# Editing a minibinder against a MarR family regulator

The target was a MarR family transcriptional regulator from Acetobacteraceae.

Target sequence: MSGLRVPRDAPGQAHLYLREEQIRQTYEAMLLAWRELGATCEPLQREYGLGAAHHRVLFLVSTHQGLTMSDLLRRLNITKQSLNRVLQDLMARGLLEQRADRHDRRLKRLHLTVQGGAIEEELFASLRDRMTSAYRAAGGQAVEGFRRVLATLQGEETSS

Starting binder: NELEELKRFAASVFRYFFRKADEIEERLKEDPDDEAAKKELKELRKVFKKAVKKYRKKLKEALQ

Predicted structure:
Amino acid sequence: MSGLRVPRDAPGQAHLYLREEQIRQTYEAMLLAWRELGATCEPLQREYGLGAAHHRVLFLVSTHQGLTMSDLLRRLNITKQSLNRVLQDLMARGLLEQRADRHDRRLKRLHLTVQGGAIEEELFASLRDRMTSAYRAAGGQAVEGFRRVLATLQGEETSS
Amino acid sequence: NELEELKRFAASVFRYFFRKADEIEERLKEDPDDEAAKKELKELRKVFKKAVKKYRKKLKEALQ
């Protein structure tokens, strides 16, 4: 049975989503949706003088308590030099701090300050409002399918 | 409609401060001499006062 082909141009079938034009449309939709979410955050980022990279660090540290530099590098597509620059700026502004690990003091763990947490909450509230509106319009089955596709795309990055 | 959206947004932000206050107060119950927790609570109150002032102004402007 491994030799069966999925017909590319079969009309009205369960596999319409696998056709090239449908995949291209979905990829474009993902690009445009991502840009809309970024645009949603931009006014508050500008109000606080924060770039997109600053916001991503605040979000990740807020979501995952005690991340290390290595943890952030694995999650971000930026150089170590660029990440160091962002971290130093956030610390200088009093939004982020380093704490020595309780068990290995050579290991530095990142935490948001109270001010950093408050700013991150404002930024995330904008995203929450936009995503909640889209979820309500799409419905629970669509949201479940969306999350499943996203998880599958992320899992392909971890083969090996 | 805009006013209700702004109220809902502000309430979301204020809930963060209440949740954070509860977390810090729990740390102080476990260790009343936790100086870091005392400092964080004091700072939380300052940031909260600024947030209240910011959103009160925004709501006042929306009522014009």

All structures here were computed, and every effect on binding was inferred from those models rather than measured.

## R8H, F9Q and A36L

Computed binding went up with R8H, F9Q and A36L, and this variant became the incumbent. On the binder's first helix, H8 hydrogen-bonded to target D129, where R8 had held no lasting contact. Q9 only grazed the surface, giving up the packing of F9 on target A125 and S126. On the second helix, L36 reached target R99, which alanine had not. Binder R19 also gained a salt bridge to target E121, so several changes may have contributed.

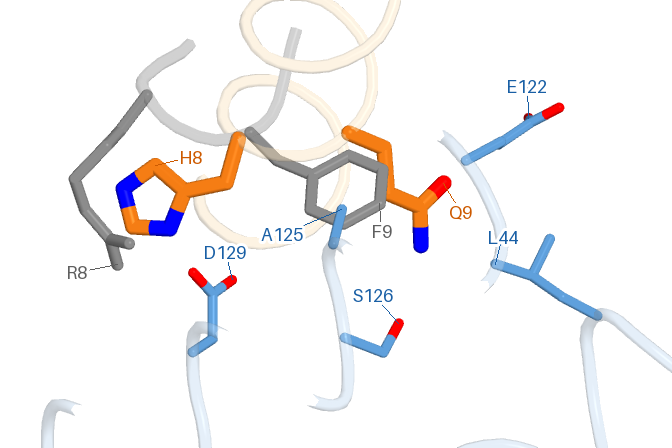
F9Q and R8H near target L44, E122, A125, S126 and D129, with old side chains gray, new ones orange and target residues blue. Throughout, dashed lines are the polar contacts of just the one model drawn; some don't hold up in repeat predictions, and the text doesn't count them.

## E5S, Q9S, L44A and V47A

Together, E5S, Q9S, L44A and V47A were predicted to weaken binding sharply, and the model could not place the binder reliably. E5 and Q9 had been marginal contacts, whereas binder L44 and V47 had rested against target V114 and Q115. Trimming that hydrophobic pair to alanine was the likelier cause.

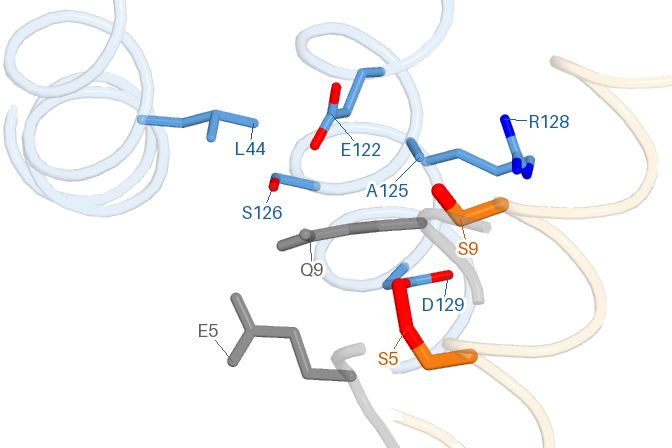
Q9S and E5S with target L44, E122, A125, S126, R128 and D129.

## F17L, R45K and V47D

Predicted affinity fell steeply with F17L, R45K and V47D, leaving no trustworthy pose. F17 had leaned on target A118, while R45 had no regular partner. I suspect V47D, which put a charge where valine had packed against target Q115. Carboxylates are costly to shield from water.

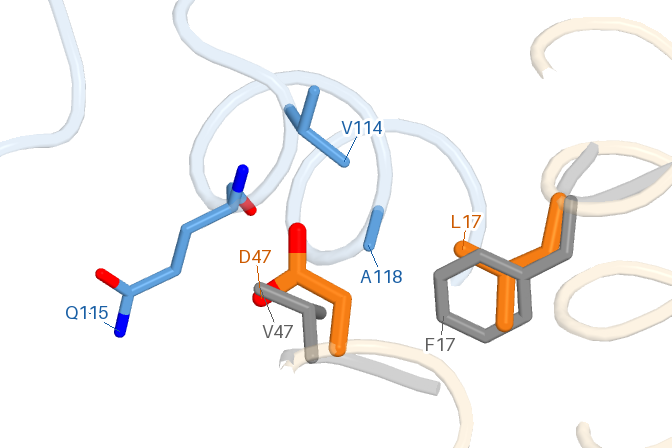
V47D and F17L laid onto the incumbent's pose, beside target V114, Q115 and A118.

## Q9E, E43A and K58R

By the model, the variant with Q9E, E43A and K58R was far less likely to bind. E9 pressed against target A125 and E122, bringing two acids together. A43 still touched target V114 but could not replace the hydrogen bonds from E43 to the backbone of V114 and Q115. R58 lost the salt bridge that K58 had made to target E47. Each edit had a plausible cost.

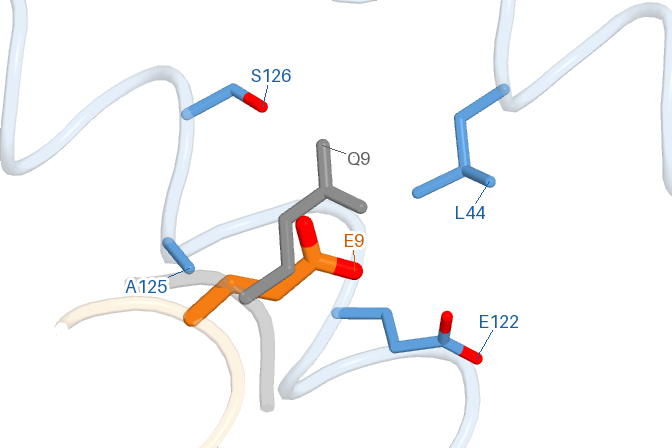
Q9E among target L44, E122, A125 and S126.

## E5A, H8L, E43A and K58R

Computed binding went down with E5A, H8L, E43A and K58R. A5 gave up a faint contact with target S126, L8 could not hydrogen-bond to target D129, and A43 again lacked the backbone bonds. This time R58 kept the bridge to target E47. That, and the absence of an acid at binder position 9, might explain the milder drop.

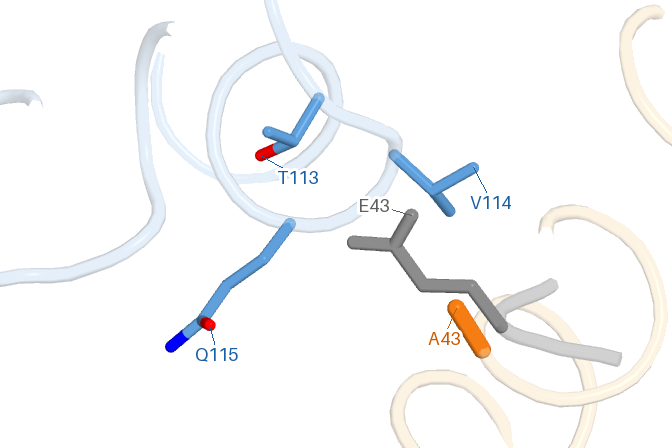
E43A beside target T113, V114 and Q115.

## K39I, E40Q and L44Q

The second-helix edits K39I, E40Q and L44Q lowered predicted affinity greatly, and the docking became uncertain. Binder K39 and E40 had formed salt bridges with target E97 and R99, respectively, and neither replacement carried a charge. L44Q also put a polar amide where leucine had covered the hydrophobic target V114.

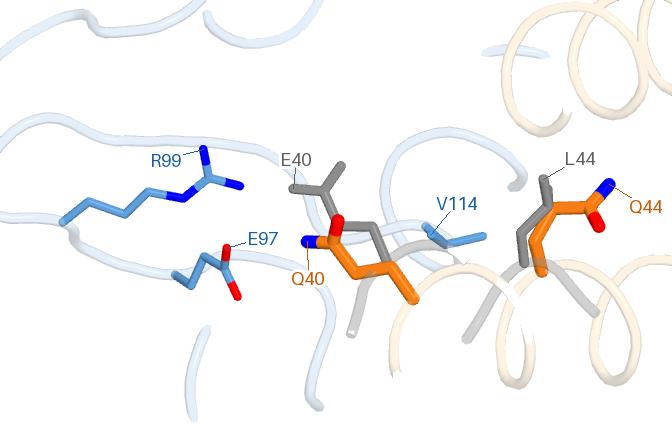
E40Q and L44Q with target E97, R99 and V114.

## S12A, E43R and Y55L

With S12A, E43R and Y55L, computed binding dropped a long way and no dependable complex emerged. S12 had hydrogen-bonded to target E121 and R128, and Y55 to target E122; both edits removed a hydroxyl. E43R replaced an acceptor for the target backbone at V114 and Q115 with a bulky donor. Their separate costs could not be told apart.

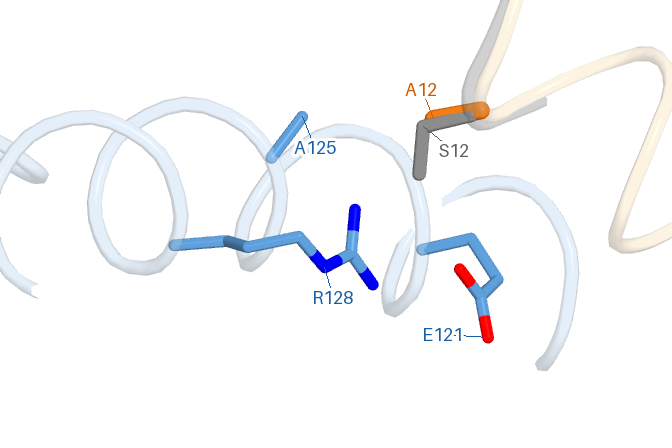
S12A laid onto the incumbent's pose, near target E121, A125 and R128.

## E5Q, S12A and K39R

Predicted affinity rose with E5Q, S12A and K39R, making this variant the incumbent. A12 only brushed target E121, A125 and R128, so the serine's hydrogen bonds were dispensable here, casting suspicion on the previous variant's other edits. Q5 stayed loosely against target S126, and R39 kept the bridge to target E97 despite lying near target R99.

The contacts did not explain the gain. Alanine's preference for helices, or one less acid facing an acidic surface, may have helped.

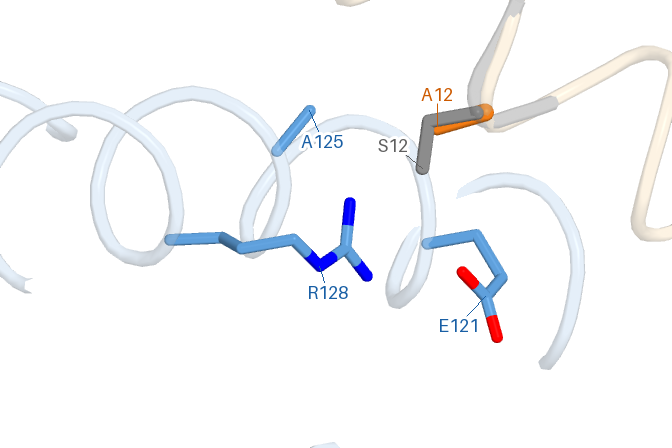
S12A with target E121, A125 and R128.

## Q9N, A12E and E40D

Q9N, A12E and E40D were predicted to weaken binding substantially. In the incumbent, Q9 had packed on target L44 and hydrogen-bonded to target S126; the shorter N9 rested on target A125 instead. D40, also a carbon shorter, lost the salt bridge to target R99. E12 gained a bridge to target R128 but sat close to the like-charged target E121, which may have offset it.

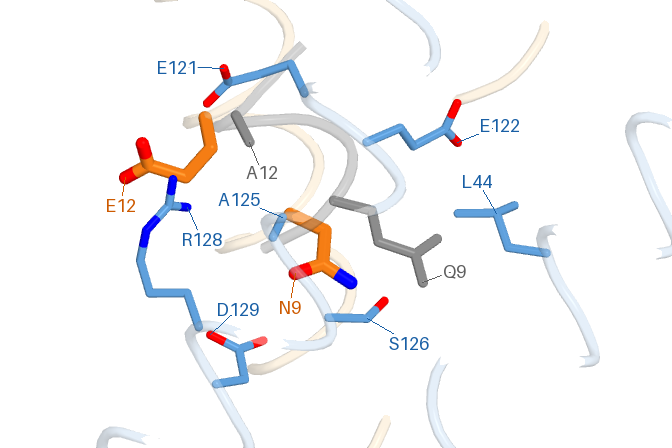
Q9N and A12E with target L44, E121, E122, A125, S126, R128 and D129.

## E4K, H8R, L36E and K58E

The model rated the E4K, H8R, L36E and K58E variant much less likely to bind and settled on no convincing pose. E4 had made no lasting contact, but H8 had bonded to target D129 and L36 had packed on target R99. K58E was the clearest chemical mismatch, turning a partner of target E47 into a like charge.

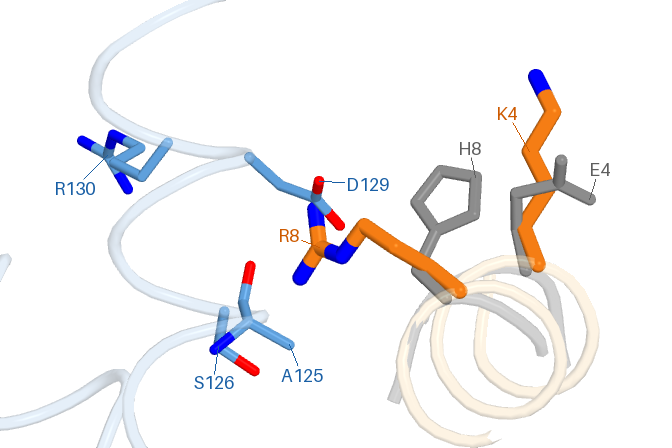
H8R and E4K laid onto the incumbent's pose, near target A125, S126, D129 and R130.

## Q9R, Y16H and R39N

Computed binding went down heavily with Q9R, Y16H and R39N. R9 kept the packing on target L44 and added a salt bridge to target E122. However, the smaller H16, though still against target G117, A118 and E121, lost the tyrosine's packing and backbone hydrogen bond at target V114. N39 abandoned target E97, and binder K20 and E40 slipped off V114. These losses seemed to outweigh the new bridge.

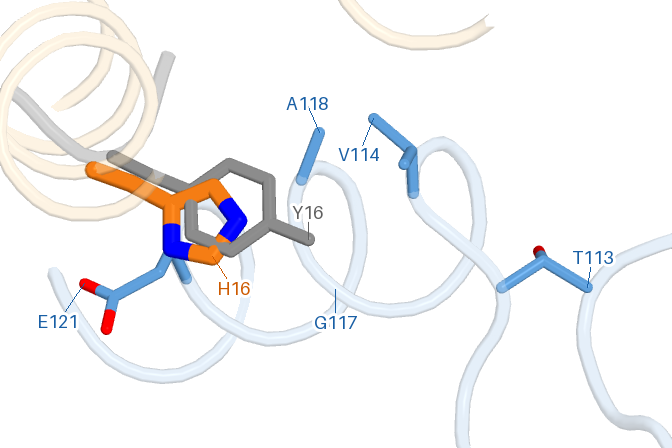
Y16H with target T113, V114, G117, A118 and E121.

## H8R, R39E and K58E

A large fall in predicted affinity followed H8R, R39E and K58E, with the binder's placement left in doubt. Arginine could in principle have replaced histidine as a partner for target D129. The other edits, though, reversed the charges facing target E97 and E47, probably swapping attraction for repulsion.

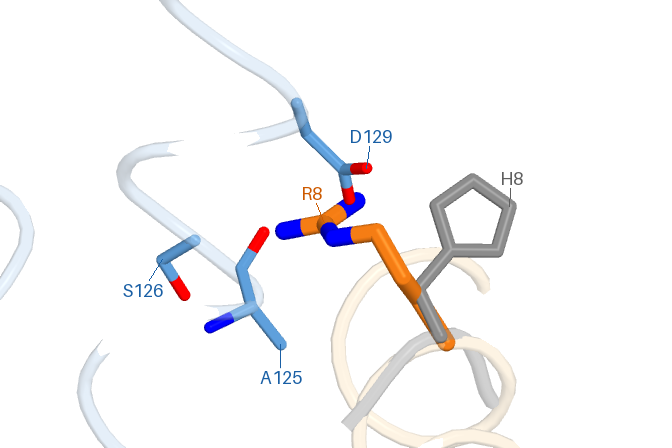
H8R laid onto the incumbent's pose, beside target A125, S126 and D129.

## H8L, Q9E, K58R and L59F

The combination of H8L, Q9E, K58R and L59F was less likely to bind, by the model. L8 lost contact with target D129, and E9 again crowded target E122 with a like charge. R58 switched its bridge from target E47 to E122, and binder K54 also let go of E47. Binder position 59 stayed off the interface with either side chain.

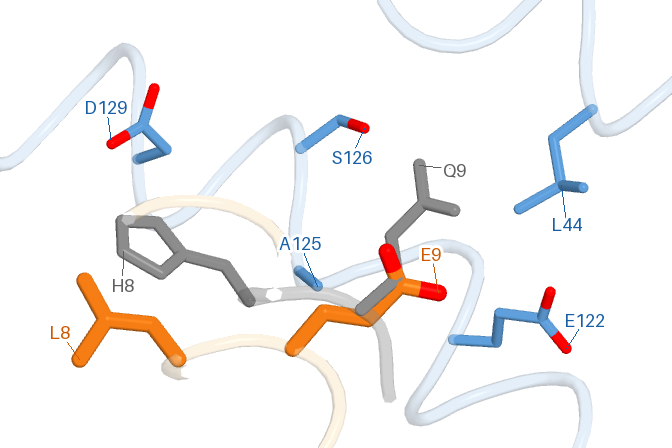
Q9E and H8L with target L44, E122, A125, S126 and D129.

## Y16L, L36Q and K54E

Y16L, L36Q and K54E drove computed binding far down, and no pose was credible. Leucine lacked the flat ring that Y16 had laid over target G117 and A118, and Q36 made the contact with target R99 more polar. K54 had bridged target E47 and E122 and hydrogen-bonded to target Y48, so glutamate there probably faced strong repulsion.

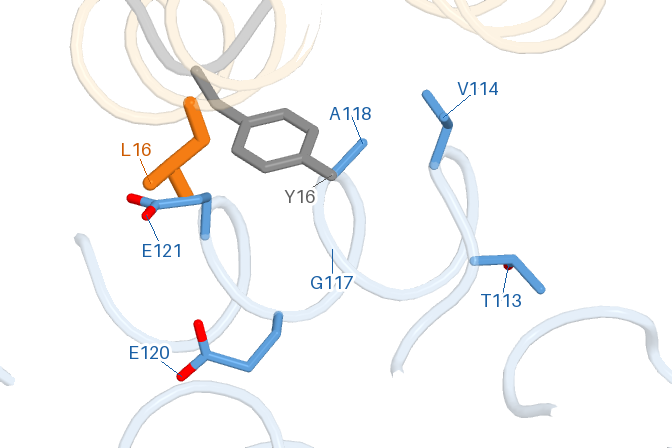
Y16L laid onto the incumbent's pose, with target T113, V114, G117, A118, E120 and E121.

## H8I, Q9R, F17L and A21G

H8I, Q9R, F17L and A21G were predicted to strengthen binding, and this variant took over as the incumbent. R9 packed on target L44 and formed salt bridges to target E47 and E122, suiting both the greasy and the acidic parts of that site. I8 traded histidine's hydrogen bond for packing on target A125 and D129, while binder Q5 picked up a bond to D129.

L17 touched target A118 more lightly than F17 had, and position 21 remained off the interface. Binder Y16 lost its backbone hydrogen bond, so that bond was apparently optional. R9 was an appealing explanation for the gain, but it was never tested alone.

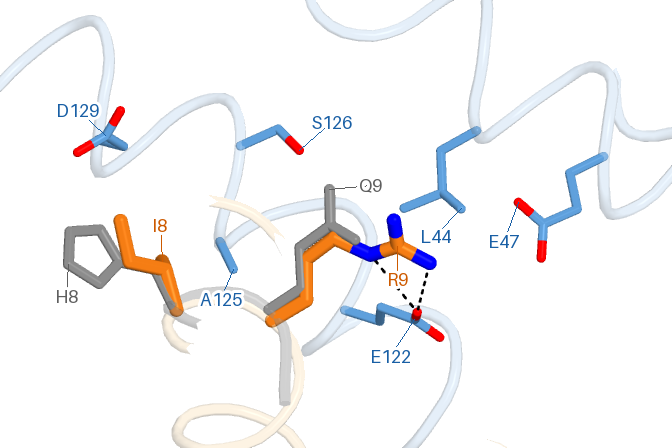
Q9R and H8I with target L44, E47, E122, A125, S126 and D129.

## L17I, R39N, Y55N and K58Q

Predicted affinity fell with L17I, R39N, Y55N and K58Q. None of the new side chains held a lasting contact. The binder lost its links from R39 to target E97, Y55 to target E122 and K58 to target E47, presumably because the neutral amides lacked the charge or reach. Binder R9 also lost its bridge to E122.

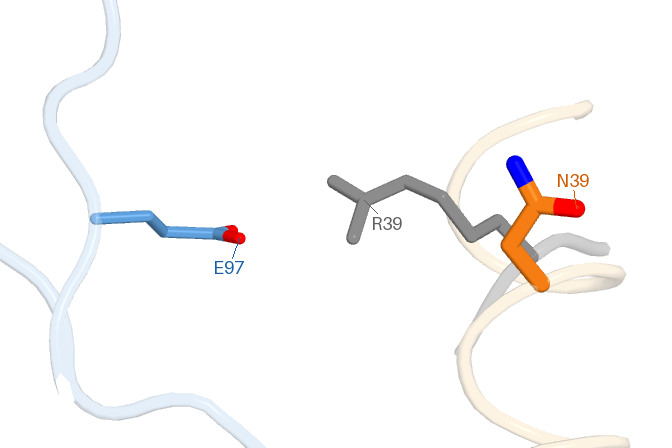
R39N beside target E97.

## L17I, R39M and E43I

With L17I, R39M and E43I, computed binding went down. I17 again drifted out of contact, and the uncharged M39 left target E97 unpaired. I43 packed on target V114 but, like alanine, could not hydrogen-bond to the backbone. Binder R9 lost its salt bridges too, and the return of the backbone bond from binder Y16 evidently did not compensate.

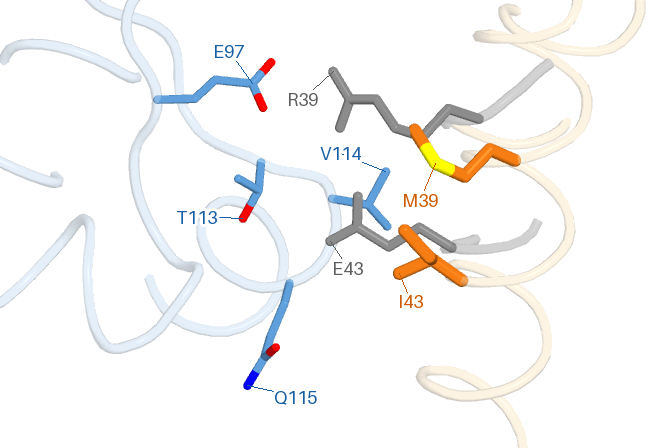
E43I and R39M with target E97, T113, V114 and Q115.

## What the predictions favor

The best design was the incumbent formed by H8I, Q9R, F17L and A21G. It differed from the start by E5Q, R8I, F9R, S12A, F17L, A21G, A36L and K39R, and its predicted binding was far stronger, with a confidently modelled interface.

Final binder: NELEQLKIRAAAVFRYLFRKGDEIEERLKEDPDDELAKRELKELRKVFKKAVKKYRKKLKEALQ

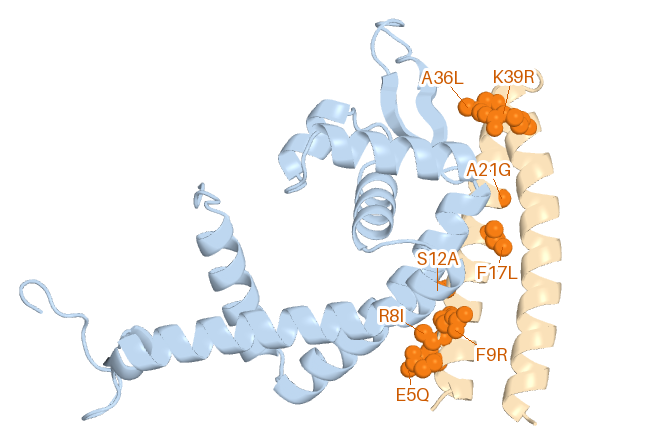
The final complex, with the target pale blue, the binder pale orange and side chains that differ from the start as orange spheres.

Because edits always came in groups, these preferences are inferences. The predictions favored positive side chains facing the target's acids: binder R9, K54 and K58 around target E47 and E122, binder R19 at target E121, and lysine or arginine at binder position 39 for target E97. Binder Y55 added a hydrogen bond to E122, and binder E40 paired with target R99.

Along target V114 to A118, they favored hydrophobic cover from binder L44 and V47, the ring of binder Y16, and a glutamate at binder position 43 to bond with the backbone. Near target D129, binder position 8 accepted histidine or isoleucine, although both leucine variants fared worse. Position 12 accepted a small serine or alanine.

The edits to avoid, on this evidence, were acids at binder positions 9, 39, 47, 54 and 58, neutral residues at 39, smaller or polar replacements at 16, 44, 47 and 55, and loss of the glutamates at 40 and 43.